The target is a DUF4926 domain-containing protein from Methylobacteriaceae, and the sequence used here may be a single domain of it. The binding site lies across several strands and their adjoining loops, a surface that mixes acidic, basic and nonpolar side chains. The binder is an antibody Fv.

Target sequence: MPGLFGTVSLRSDHTAWDGERVPAGASGTVVEILKDGEAYVVDIAEPFDTVATVRATELDVVVDNG

Starting design: VH: EVQLVESGGGLVQPGGSLRLSCAASGFTLSKNNTHWVRQAPGKGLEWVSAIAKVRSRIYYADSVKGRFTISRDNSKNTLYLQMNSLRAEDTAVYYCARWDLPLSRDDAYKDVWGQGTLVTVSS VL: DIQMTQSPSSLSASVGDRVTITCQASQDVEDFLNWYQQKPGKAPKLLIYDADTLATGVPSRFSGSGSGTDFTFTISSLQPEDIATYYCQQTLVMPYTFGQGTKVEIK

The predicted pose of the binder on its target:
Amino acid sequence: MPGLFGTVSLRSDHTAWDGERVPAGASGTVVEILKDGEAYVVDIAEPFDTVATVRATELDVVVDNG
Amino acid sequence: EVQLVESGGGLVQPGGSLRLSCAASGFTLSKNNTHWVRQAPGKGLEWVSAIAKVRSRIYYADSVKGRFTISRDNSKNTLYLQMNSLRAEDTAVYYCARWDLPLSRDDAYKDVWGQGTLVTVSS
Amino acid sequence: DIQMTQSPSSLSASVGDRVTITCQASQDVEDFLNWYQQKPGKAPKLLIYDADTLATGVPSRFSGSGSGTDFTFTISSLQPEDIATYYCQQTLVMPYTFGQGTKVEIK
């Protein structure tokens, strides 16, 4: 499970908070952990700047090894 | 005690403007996602706008985009909704609310809503 | 926008009855689904968040289930104080749309 400020990527397409489609492979930083790590708020930087709520099972940890 | 209190509602003509205020106490607005929700008389709830804690990102429903502006004054711990170009269909009770989960296990989870402020848009 | 459709629009039941309200989302909202109670003249009050988790202080006769697009809200034994309108709301994608509401009355 990634911690706060960990780097993650999306396993599949998701819909961002603003309704835009975000493709699989999009990456960003975990900024909020929901329901004991069942879901995450991700501040996405690539391919474009947006925010999405994503289930833990839909994330790959690209990782920092803090 | 955690509380939200709206003010600034009233009667306004179509095309007019109003600014709603939502004063928070017992918690910090900038550390929460906070929302405006409205309810037309006899109708259901409609989400209007939010300002998120993530980079203070701002979101609007399509029905108000371009006419309403959400903002927050952190020094006053107050959320605002500037409503311009008002239409009859904007007539509603306006609530401010917080319903996002706390990050800490020590916090009791409970939504916070204000009492609502009535906006009437009528000739 | 994600459309939220509640069923039924209204119902009447007796004290002690089991009441069930359904909510259908037009797109997958996972478990990001809240249920609210609203009494006349009052602000809404959160009962259930994340589809199945009771908010603090909410009586255990209230429950929720479902994920994806189909959700169910249940009052196991209706009480007189449960007369209200109930709303579902998805919280995955803004606008955080509400269902149209279900008015619950006592026979």

All structures and binding effects below are computed estimates that only experiments could confirm. Numbering is sequential along each chain shown, not a standard antibody scheme. The prefixes H: and L: mark the heavy and light chains, and residues without a prefix belong to the target.

At the start, CDR-H2 faces an acidic patch, where H:Lys53 pairs with Glu32, and H:Arg55 and H:Arg57 pair with Asp43 and Asp49. CDR-L3 lies along Thr15 and Trp17, while CDR-L1 sits near Thr53 and Arg55. Each trial is compared with the baseline, the best design up to that point.

Trial 1 makes H:R57K/Y59R in CDR-H2 and gives a large predicted loss. In the baseline, H:Arg57 forms salt bridges with Asp43 and Asp49 and rests against Thr50 and Val51, while H:Tyr59 lies against Trp17 and Asp18. The variant cannot be placed reliably on the target, so its contacts are unknown. Lysine keeps the charge but lacks arginine's flat, branched tip, and position 59 gives up its aromatic ring. Either could matter.

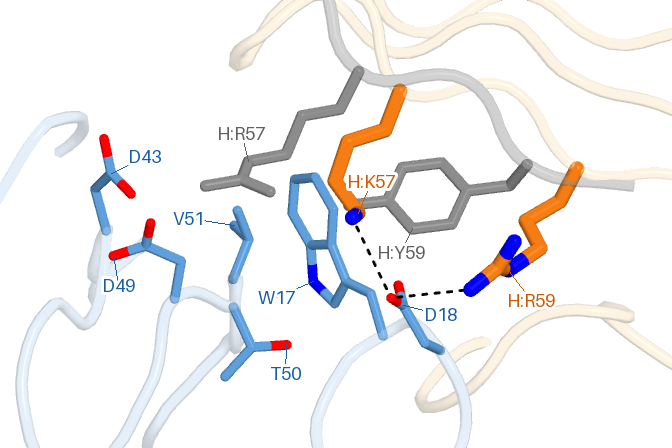
H:R57K/Y59R near Trp17, Asp18, Asp43 and Asp49, with old side chains in gray, new ones in orange and target residues in blue. Here and below, any dashes link polar atoms that lie close in one sampled model; only those that persist from model to model count as bonds in the text.

Trial 2, H:R57N, also comes out as a predicted loss, though a smaller one. The short, neutral asparagine only grazes Val51 and makes none of the arginine's salt bridges. Neighbouring H:Arg55 lets go of Asp49 too. In this design, the cost plausibly comes from leaving the acidic patch with less positive charge to pair with.

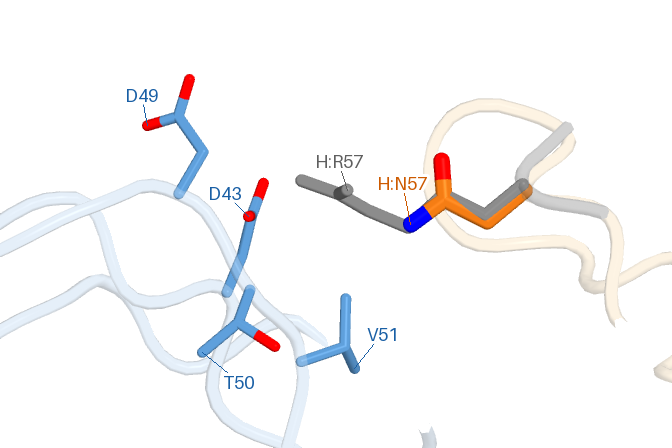
H:R57N with Asp43, Asp49, Thr50 and Val51.

Trial 3 shortens an acidic side chain in CDR-L1 with L:E30D, for a predicted gain. Glutamate and aspartate both make only marginal contact with the target's Arg55, so the contacts do not explain the difference. L:Asp30 enters the baseline.

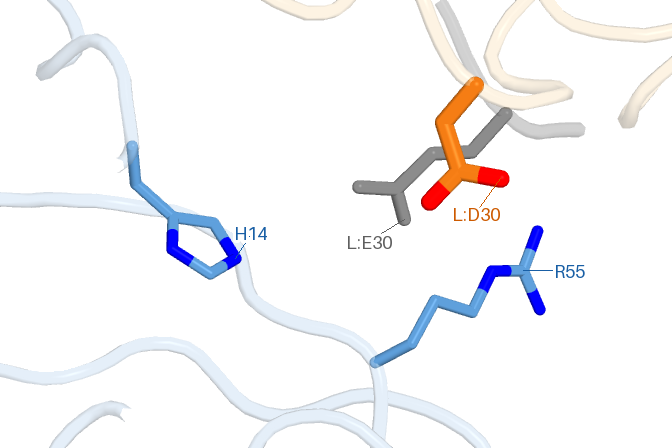
L:E30D beside His14 and Arg55 of the target.

Trial 4 tests H:R105S in CDR-H3, and predicted binding is essentially unchanged. H:Arg105 lies against Asp36 and Glu38, with a backbone hydrogen bond to the first and a salt bridge to the second. Serine keeps no stable contact, and the bridge from L:Asp31 to Arg55 also disappears. These interactions seem to add little overall, perhaps because exposed charges are nearly as well satisfied by water. The baseline keeps its arginine.

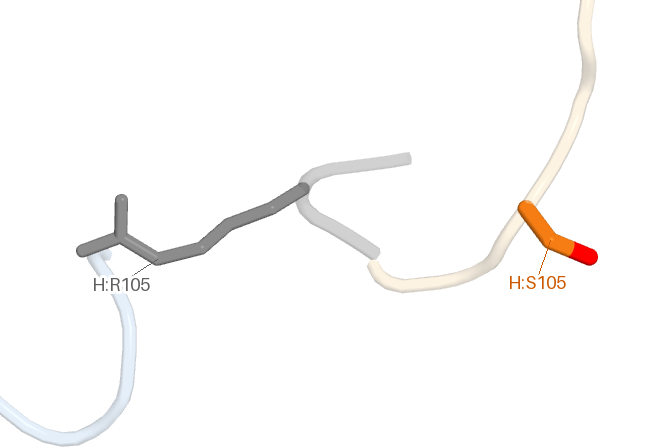
H:R105S, with the old binder laid onto the new pose and no target residue near enough to be drawn.

In trial 5, H:A52P in CDR-H2 leads to a predicted loss. Proline presses against Trp17, which alanine only brushes, while H:Arg105 loses its packing against Asp36. Closer contact with the tryptophan is therefore not enough. The larger, more rigid residue may disturb the loop that presents H:Lys53, H:Arg55 and H:Arg57.

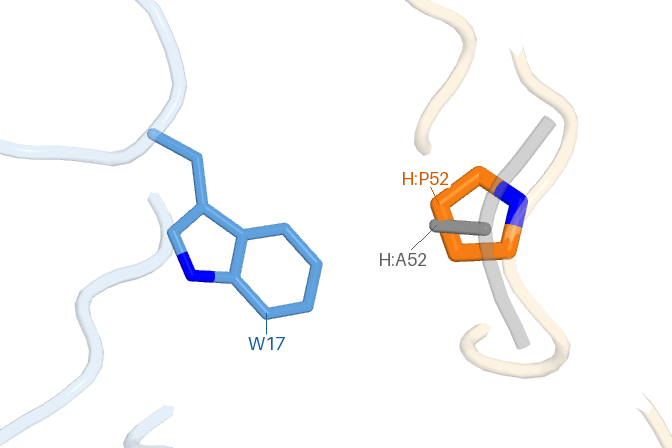
H:A52P next to Trp17.

Trial 6 introduces L:P95L in CDR-L3 and yields a predicted gain. The proline has no lasting contact with the target, and leucine just reaches Trp17 and Asp18. Elsewhere, L:Gln27 gains a hydrogen bond to Thr15 and L:Phe32 settles against Lys35, although L:Asp31 comes near the like-charged Glu38 and H:Arg105 eases off Asp36. With so little direct contact, the benefit may come from freeing the backbone and letting the light chain sit differently. L:Leu95 is carried forward.

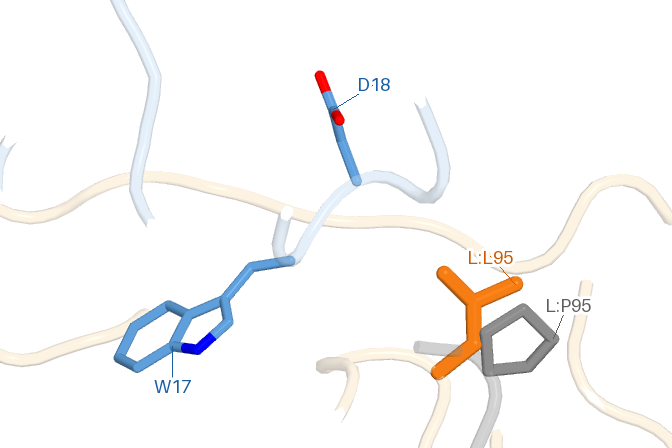
L:P95L with Trp17 and Asp18.

Trial 7 combines H:R55Q/R57A/S104G with L:D50I, and the result is a large predicted loss. H:Gln55 offers Asp43 a hydrogen bond in place of a salt bridge, and H:Ala57 loses all the arginine's contacts. In CDR-H3, H:Gly104 drops the serine's hydrogen bond to Asp36. In CDR-L2, L:Ile50 still touches Lys35 but cannot pair with its charge.

The backbone hydrogen bonds from H:Pro102 and H:Leu103 to the Lys35–Asp36 loop vanish as well, and extra packing by H:Val54 against Asp43 and Val51 does not compensate. Two separate parts of the interface suffer at once, so no single substitution can be blamed.

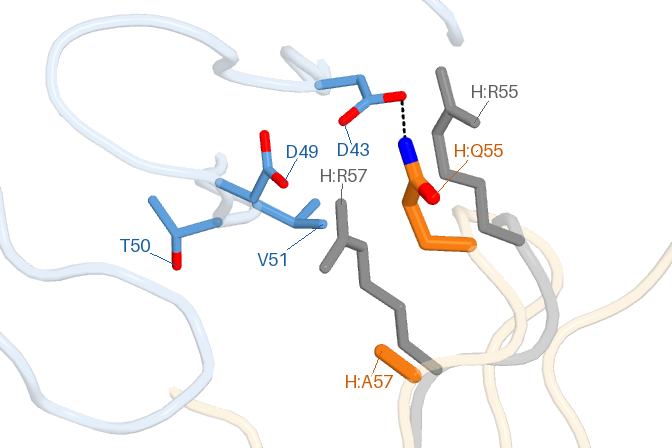
H:R55Q/R57A facing Asp43, Asp49, Thr50 and Val51.

Trial 8, H:S104K, leaves predicted binding about level. Lysine lies against Asp36 where serine made a hydrogen bond, but it forms no salt bridge. H:Val54 gains contact with Asp43, and L:Asp31 is no longer close to Glu38. Placing a positive charge near an acid does not guarantee that they pair. Serine stays in the baseline.

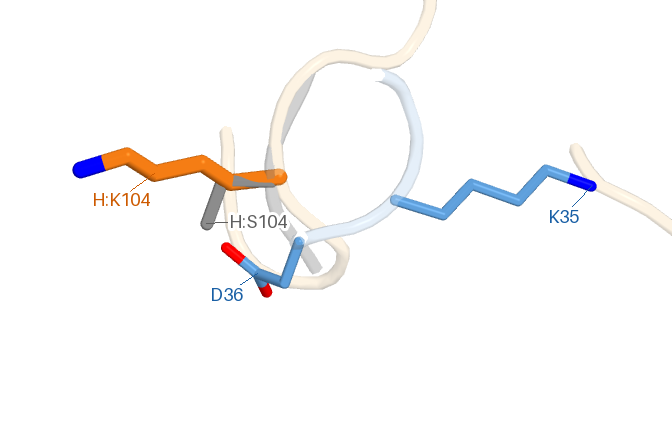
H:S104K alongside Lys35 and Asp36.

Trial 9 pairs L:D30Y/V93T and produces a predicted gain. L:Asp30, which by now forms a salt bridge with Arg55, gives way to a tyrosine that lies over Val54 and Arg55 and hydrogen-bonds to the backbone of Thr53. L:Asp28 takes up the pairing with Arg55. In CDR-L3, L:Thr93 keeps the valine's contact with Trp17 but not with Thr15.

L:Leu92 also gains a backbone hydrogen bond to Thr53, and H:Leu101 shifts from Leu34 to Glu32. The ring's broader coverage is a plausible contributor, though this trial cannot separate the two substitutions. Both join the baseline.

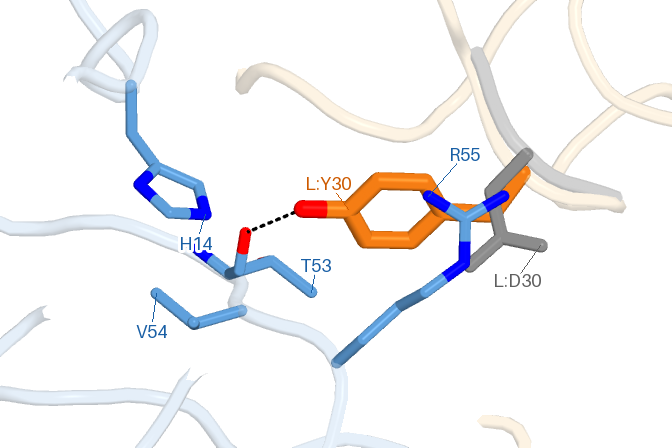
L:D30Y with the target's His14, Thr53, Val54 and Arg55.

With L:L92Y in CDR-L3, trial 10 shows no clear predicted change. Leucine rests against Thr53 and bonds to it through the backbone, whereas tyrosine turns toward His14 and Thr15 and hydrogen-bonds to the Thr15 backbone. L:Tyr30 gains contact with His14 but loses its bond to Thr53, and the L:Asp28 salt bridge goes. The new contacts appear to offset the old ones, and the baseline stands.

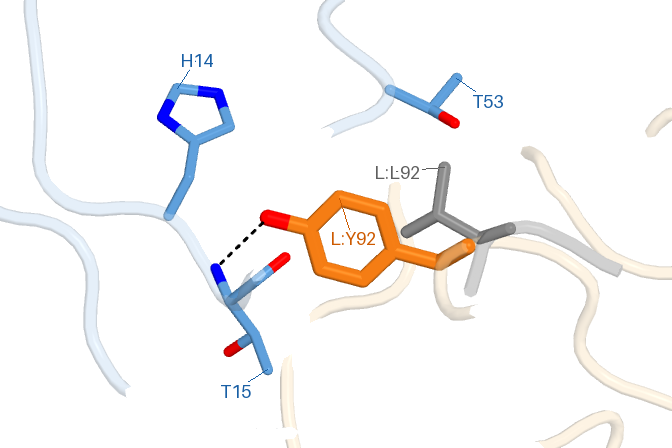
L:L92Y among His14, Thr15 and Thr53.

Trial 11 puts L:F32D into CDR-L1, and the prediction again holds steady. Phenylalanine sits among Leu34, Lys35, Ala39 and Thr53. Aspartate exchanges that packing for salt bridges with Lys35 and Arg55. L:Asp31 replaces L:Asp28 as a partner of Arg55, while L:Tyr30 loses its bond to Thr53 and its contact with Val54. This spot seems to accept either a ring or an acid, as it offers both nonpolar surface and positive charge. The substitution is not kept.

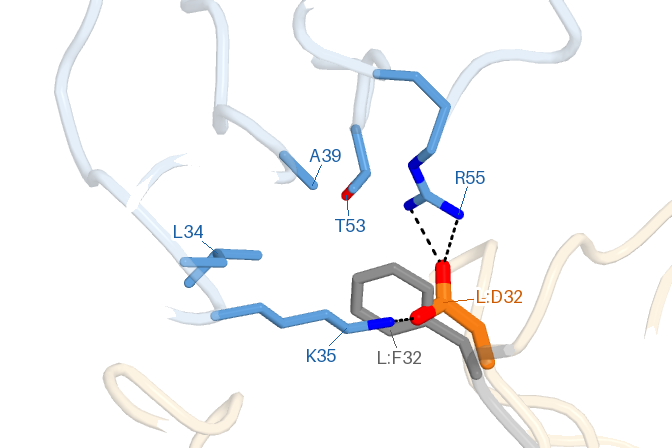
L:F32D with Leu34, Lys35, Ala39, Thr53 and Arg55.

A predicted loss follows L:Y30N in trial 12. Asparagine still touches Arg55 but reaches neither Val54 nor the Thr53 backbone. L:Leu92 loses its own bond to Thr53, and H:Pro102 its packing against Lys35. Since the tyrosine's hydrogen bond disappears without a net penalty in trials 10 and 11, its value probably lies more in the ring's bulk and its support of nearby contacts.

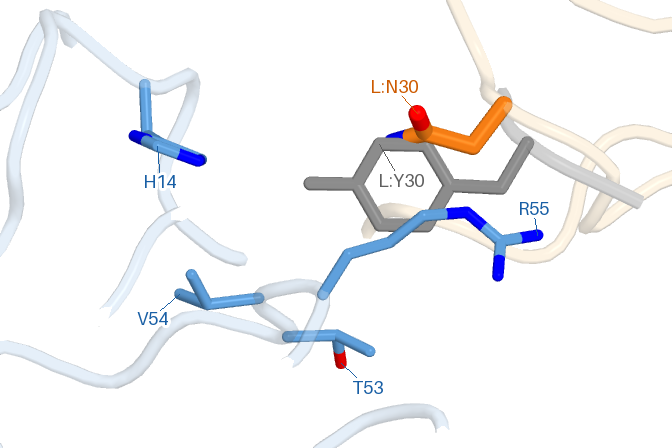
L:Y30N near His14, Thr53, Val54 and Arg55 of the target.

Trial 13 joins H:A52D/R55E/L101F to L:Y30M and registers a predicted loss. H:Asp52 retains only a trace of alanine's contact with Trp17, H:Glu55 leaves Asp43, and H:Phe101 fails to hold the leucine's contact with Glu32. L:Met30 covers Thr53, Val54 and Arg55 without a hydrogen bond. H:Lys53 also loses its salt bridge with Glu32, and H:Val54 comes away from Trp17 and Val31. Adding acids to a loop that faces an acidic patch is a likely cause, but none of the four substitutions is isolated.

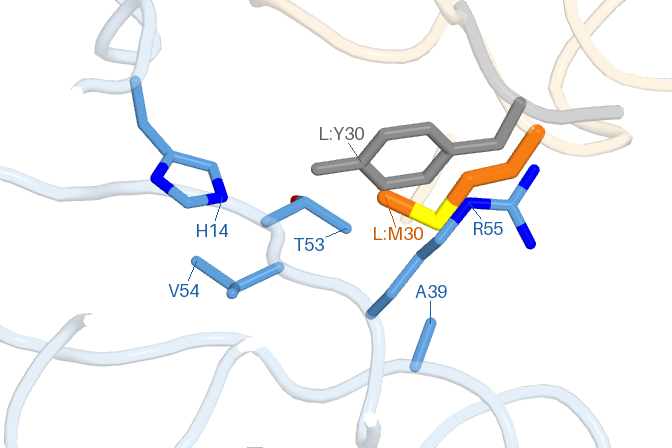
L:Y30M with His14, Ala39, Thr53, Val54 and Arg55 of the target.

Trial 14 brings together H:D106S and L:F32D/D50L/L92Y, for a predicted gain. In CDR-H3, an aspartate with no stable contact becomes a serine that skims Asp36. L:Asp32 trades the ring's packing for a salt bridge with Lys35, while L:Leu50 gives up its bridge to that lysine and stays only loosely in touch. L:Tyr92 this time lies against Thr53 and hydrogen-bonds to its backbone. H:Leu101 regains Leu34, but the L:Asp28 bridge and the L:Tyr30 contacts with Thr53 and Val54 are lost.

L:F32D and L:L92Y each make no predicted difference alone, so the gain must involve the other substitutions or the combination. One reading is that Lys35 keeps an acidic partner while a negative charge is removed from the vicinity of Asp36. All four substitutions pass into the baseline.

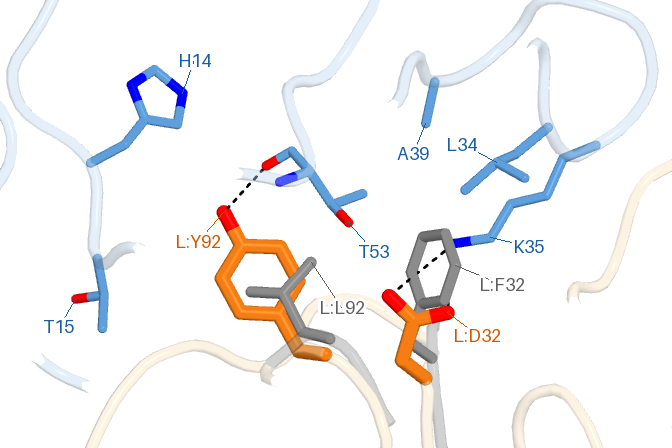
L:F32D/L92Y with His14, Thr15, Leu34, Lys35, Ala39 and Thr53.

Trial 15, L:L95V, has no appreciable predicted effect. Leucine now rests against Asp18, and the shorter valine only brushes Trp17. This tolerance fits the idea that removing proline matters more than any particular contact from its replacement. Leucine is retained.

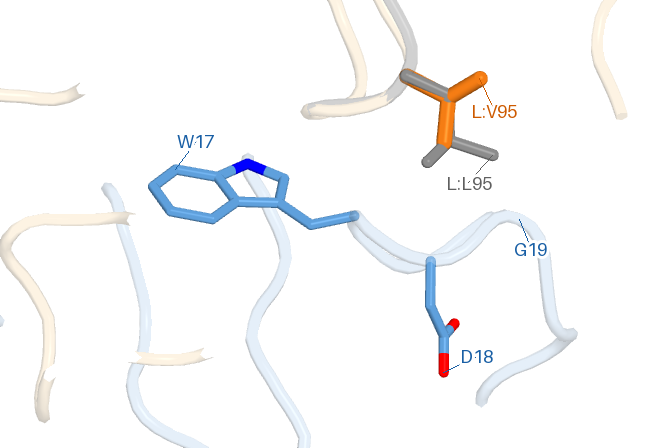
L:L95V beside Trp17, Asp18 and Gly19.

In trial 16, L:Y92V brings a predicted loss. Valine makes only glancing contact with Trp17 and Thr53, giving up the tyrosine's packing and hydrogen bond. New contacts from H:Leu103 to Glu32 and from L:Leu50 to Lys35 do not make up for it. Leucine and tyrosine perform alike in trial 10, so the position seems to need reach more than an aromatic ring as such.

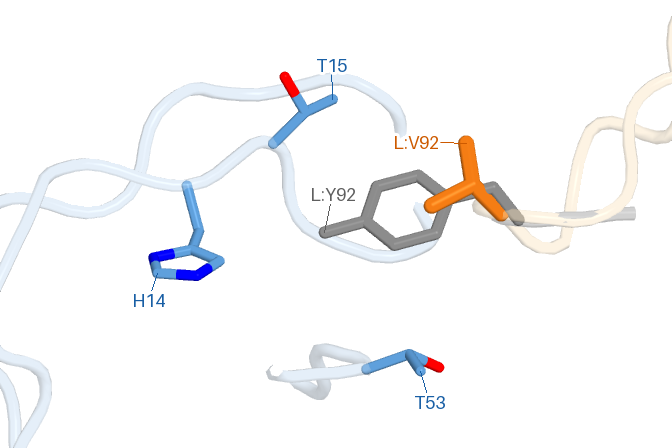
L:Y92V with His14, Thr15 and Thr53.

Trial 17 changes CDR-H2 with H:A52T/Y59H and incurs a large predicted loss. Threonine touches Trp17 as alanine does, and histidine touches Trp17 and Asp18 as tyrosine does. H:Leu101 moves from Glu32 to Trp17, and H:Arg105 loses its packing against Lys35. Such modest shifts do not explain the size of the effect. The fit around Trp17 may be sensitive to shape, with either substitution potentially responsible.

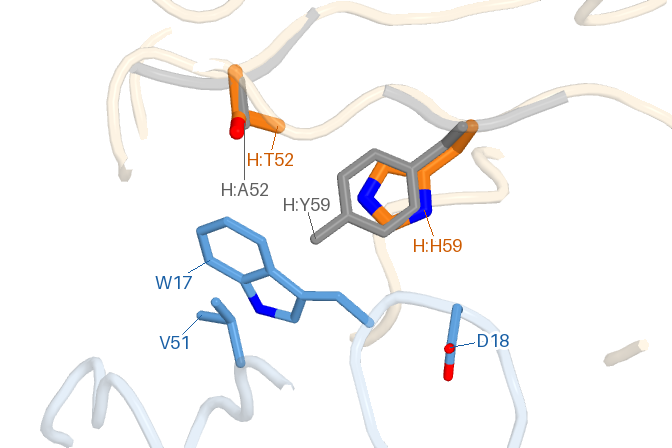
H:A52T/Y59H around Trp17, Asp18 and Val51.

Trial 18 applies H:R57N/R105H, and predicted binding stays about the same. Asparagine again loses the Asp43 salt bridge and the Thr50 contact, and only grazes Val51. H:His105 keeps the backbone bond to Asp36, replaces the Glu38 salt bridge with a hydrogen bond, and avoids the arginine's like-charge approach to Lys35.

This contrasts with the predicted loss for H:R57N in trial 2. Histidine may compensate, or H:Arg57 may matter less now that it no longer pairs with Asp49. Neither substitution is adopted.

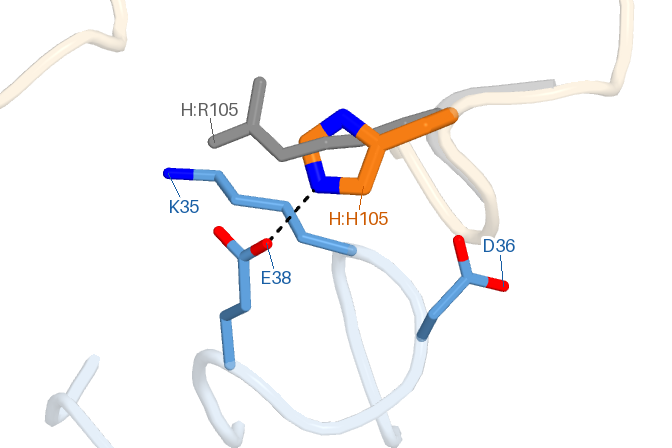
H:R105H with Lys35, Asp36 and Glu38.

The best design overall is the one from trial 14, which shows a large predicted gain over the start and a confidently modelled interface. Relative to the starting sequence, it carries H:D106S and L:E30Y/F32D/D50L/L92Y/V93T/P95L.

Final design: VH: EVQLVESGGGLVQPGGSLRLSCAASGFTLSKNNTHWVRQAPGKGLEWVSAIAKVRSRIYYADSVKGRFTISRDNSKNTLYLQMNSLRAEDTAVYYCARWDLPLSRSDAYKDVWGQGTLVTVSS VL: DIQMTQSPSSLSASVGDRVTITCQASQDVYDDLNWYQQKPGKAPKLLIYLADTLATGVPSRFSGSGSGTDFTFTISSLQPEDIATYYCQQTYTMLYTFGQGTKVEIK

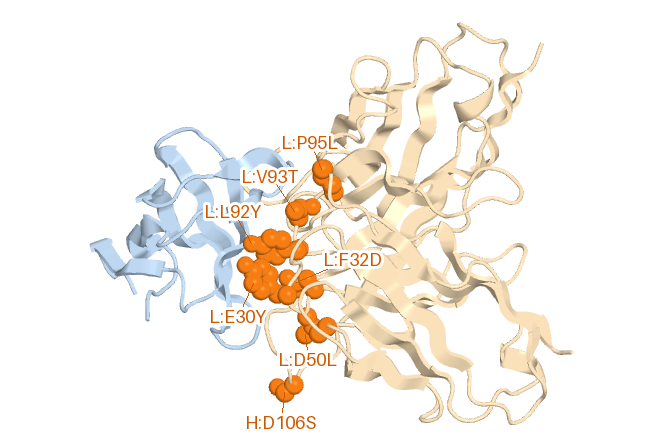
The whole final complex, with the target in pale blue, the binder in pale orange and side chains that differ from the start as orange spheres.

The predictions favor a binder that meets this target's acidic patch with a basic CDR-H2: H:Lys53 for Glu32, and H:Arg55 and H:Arg57 for Asp43, although the need for H:Arg57 depends on context. Around Trp17, they favor keeping the small H:Ala52 and the aromatic H:Tyr59, with H:Val54, L:Thr93 and L:Met94 completing the enclosure. CDR-H3 holds the Lys35–Asp36 loop through the backbone of H:Pro102 and H:Leu103, and it tolerates some side-chain variation at positions 104 and 105.

On the light chain, the predictions favor tyrosine over asparagine at position 30 against the target's Arg55, a long side chain such as tyrosine or leucine at 92 near Thr53, and leucine or valine in place of proline at 95. Lys35 keeps an acidic partner in every baseline from trial 6 onward, first at position 50 and finally at 31 and 32. The changes to avoid are those that accompany predicted losses: removing both CDR-H2 arginines, adding acids to that loop, enlarging H:Ala52, replacing H:Tyr59, and shrinking L:Tyr30 to asparagine or L:Tyr92 to valine.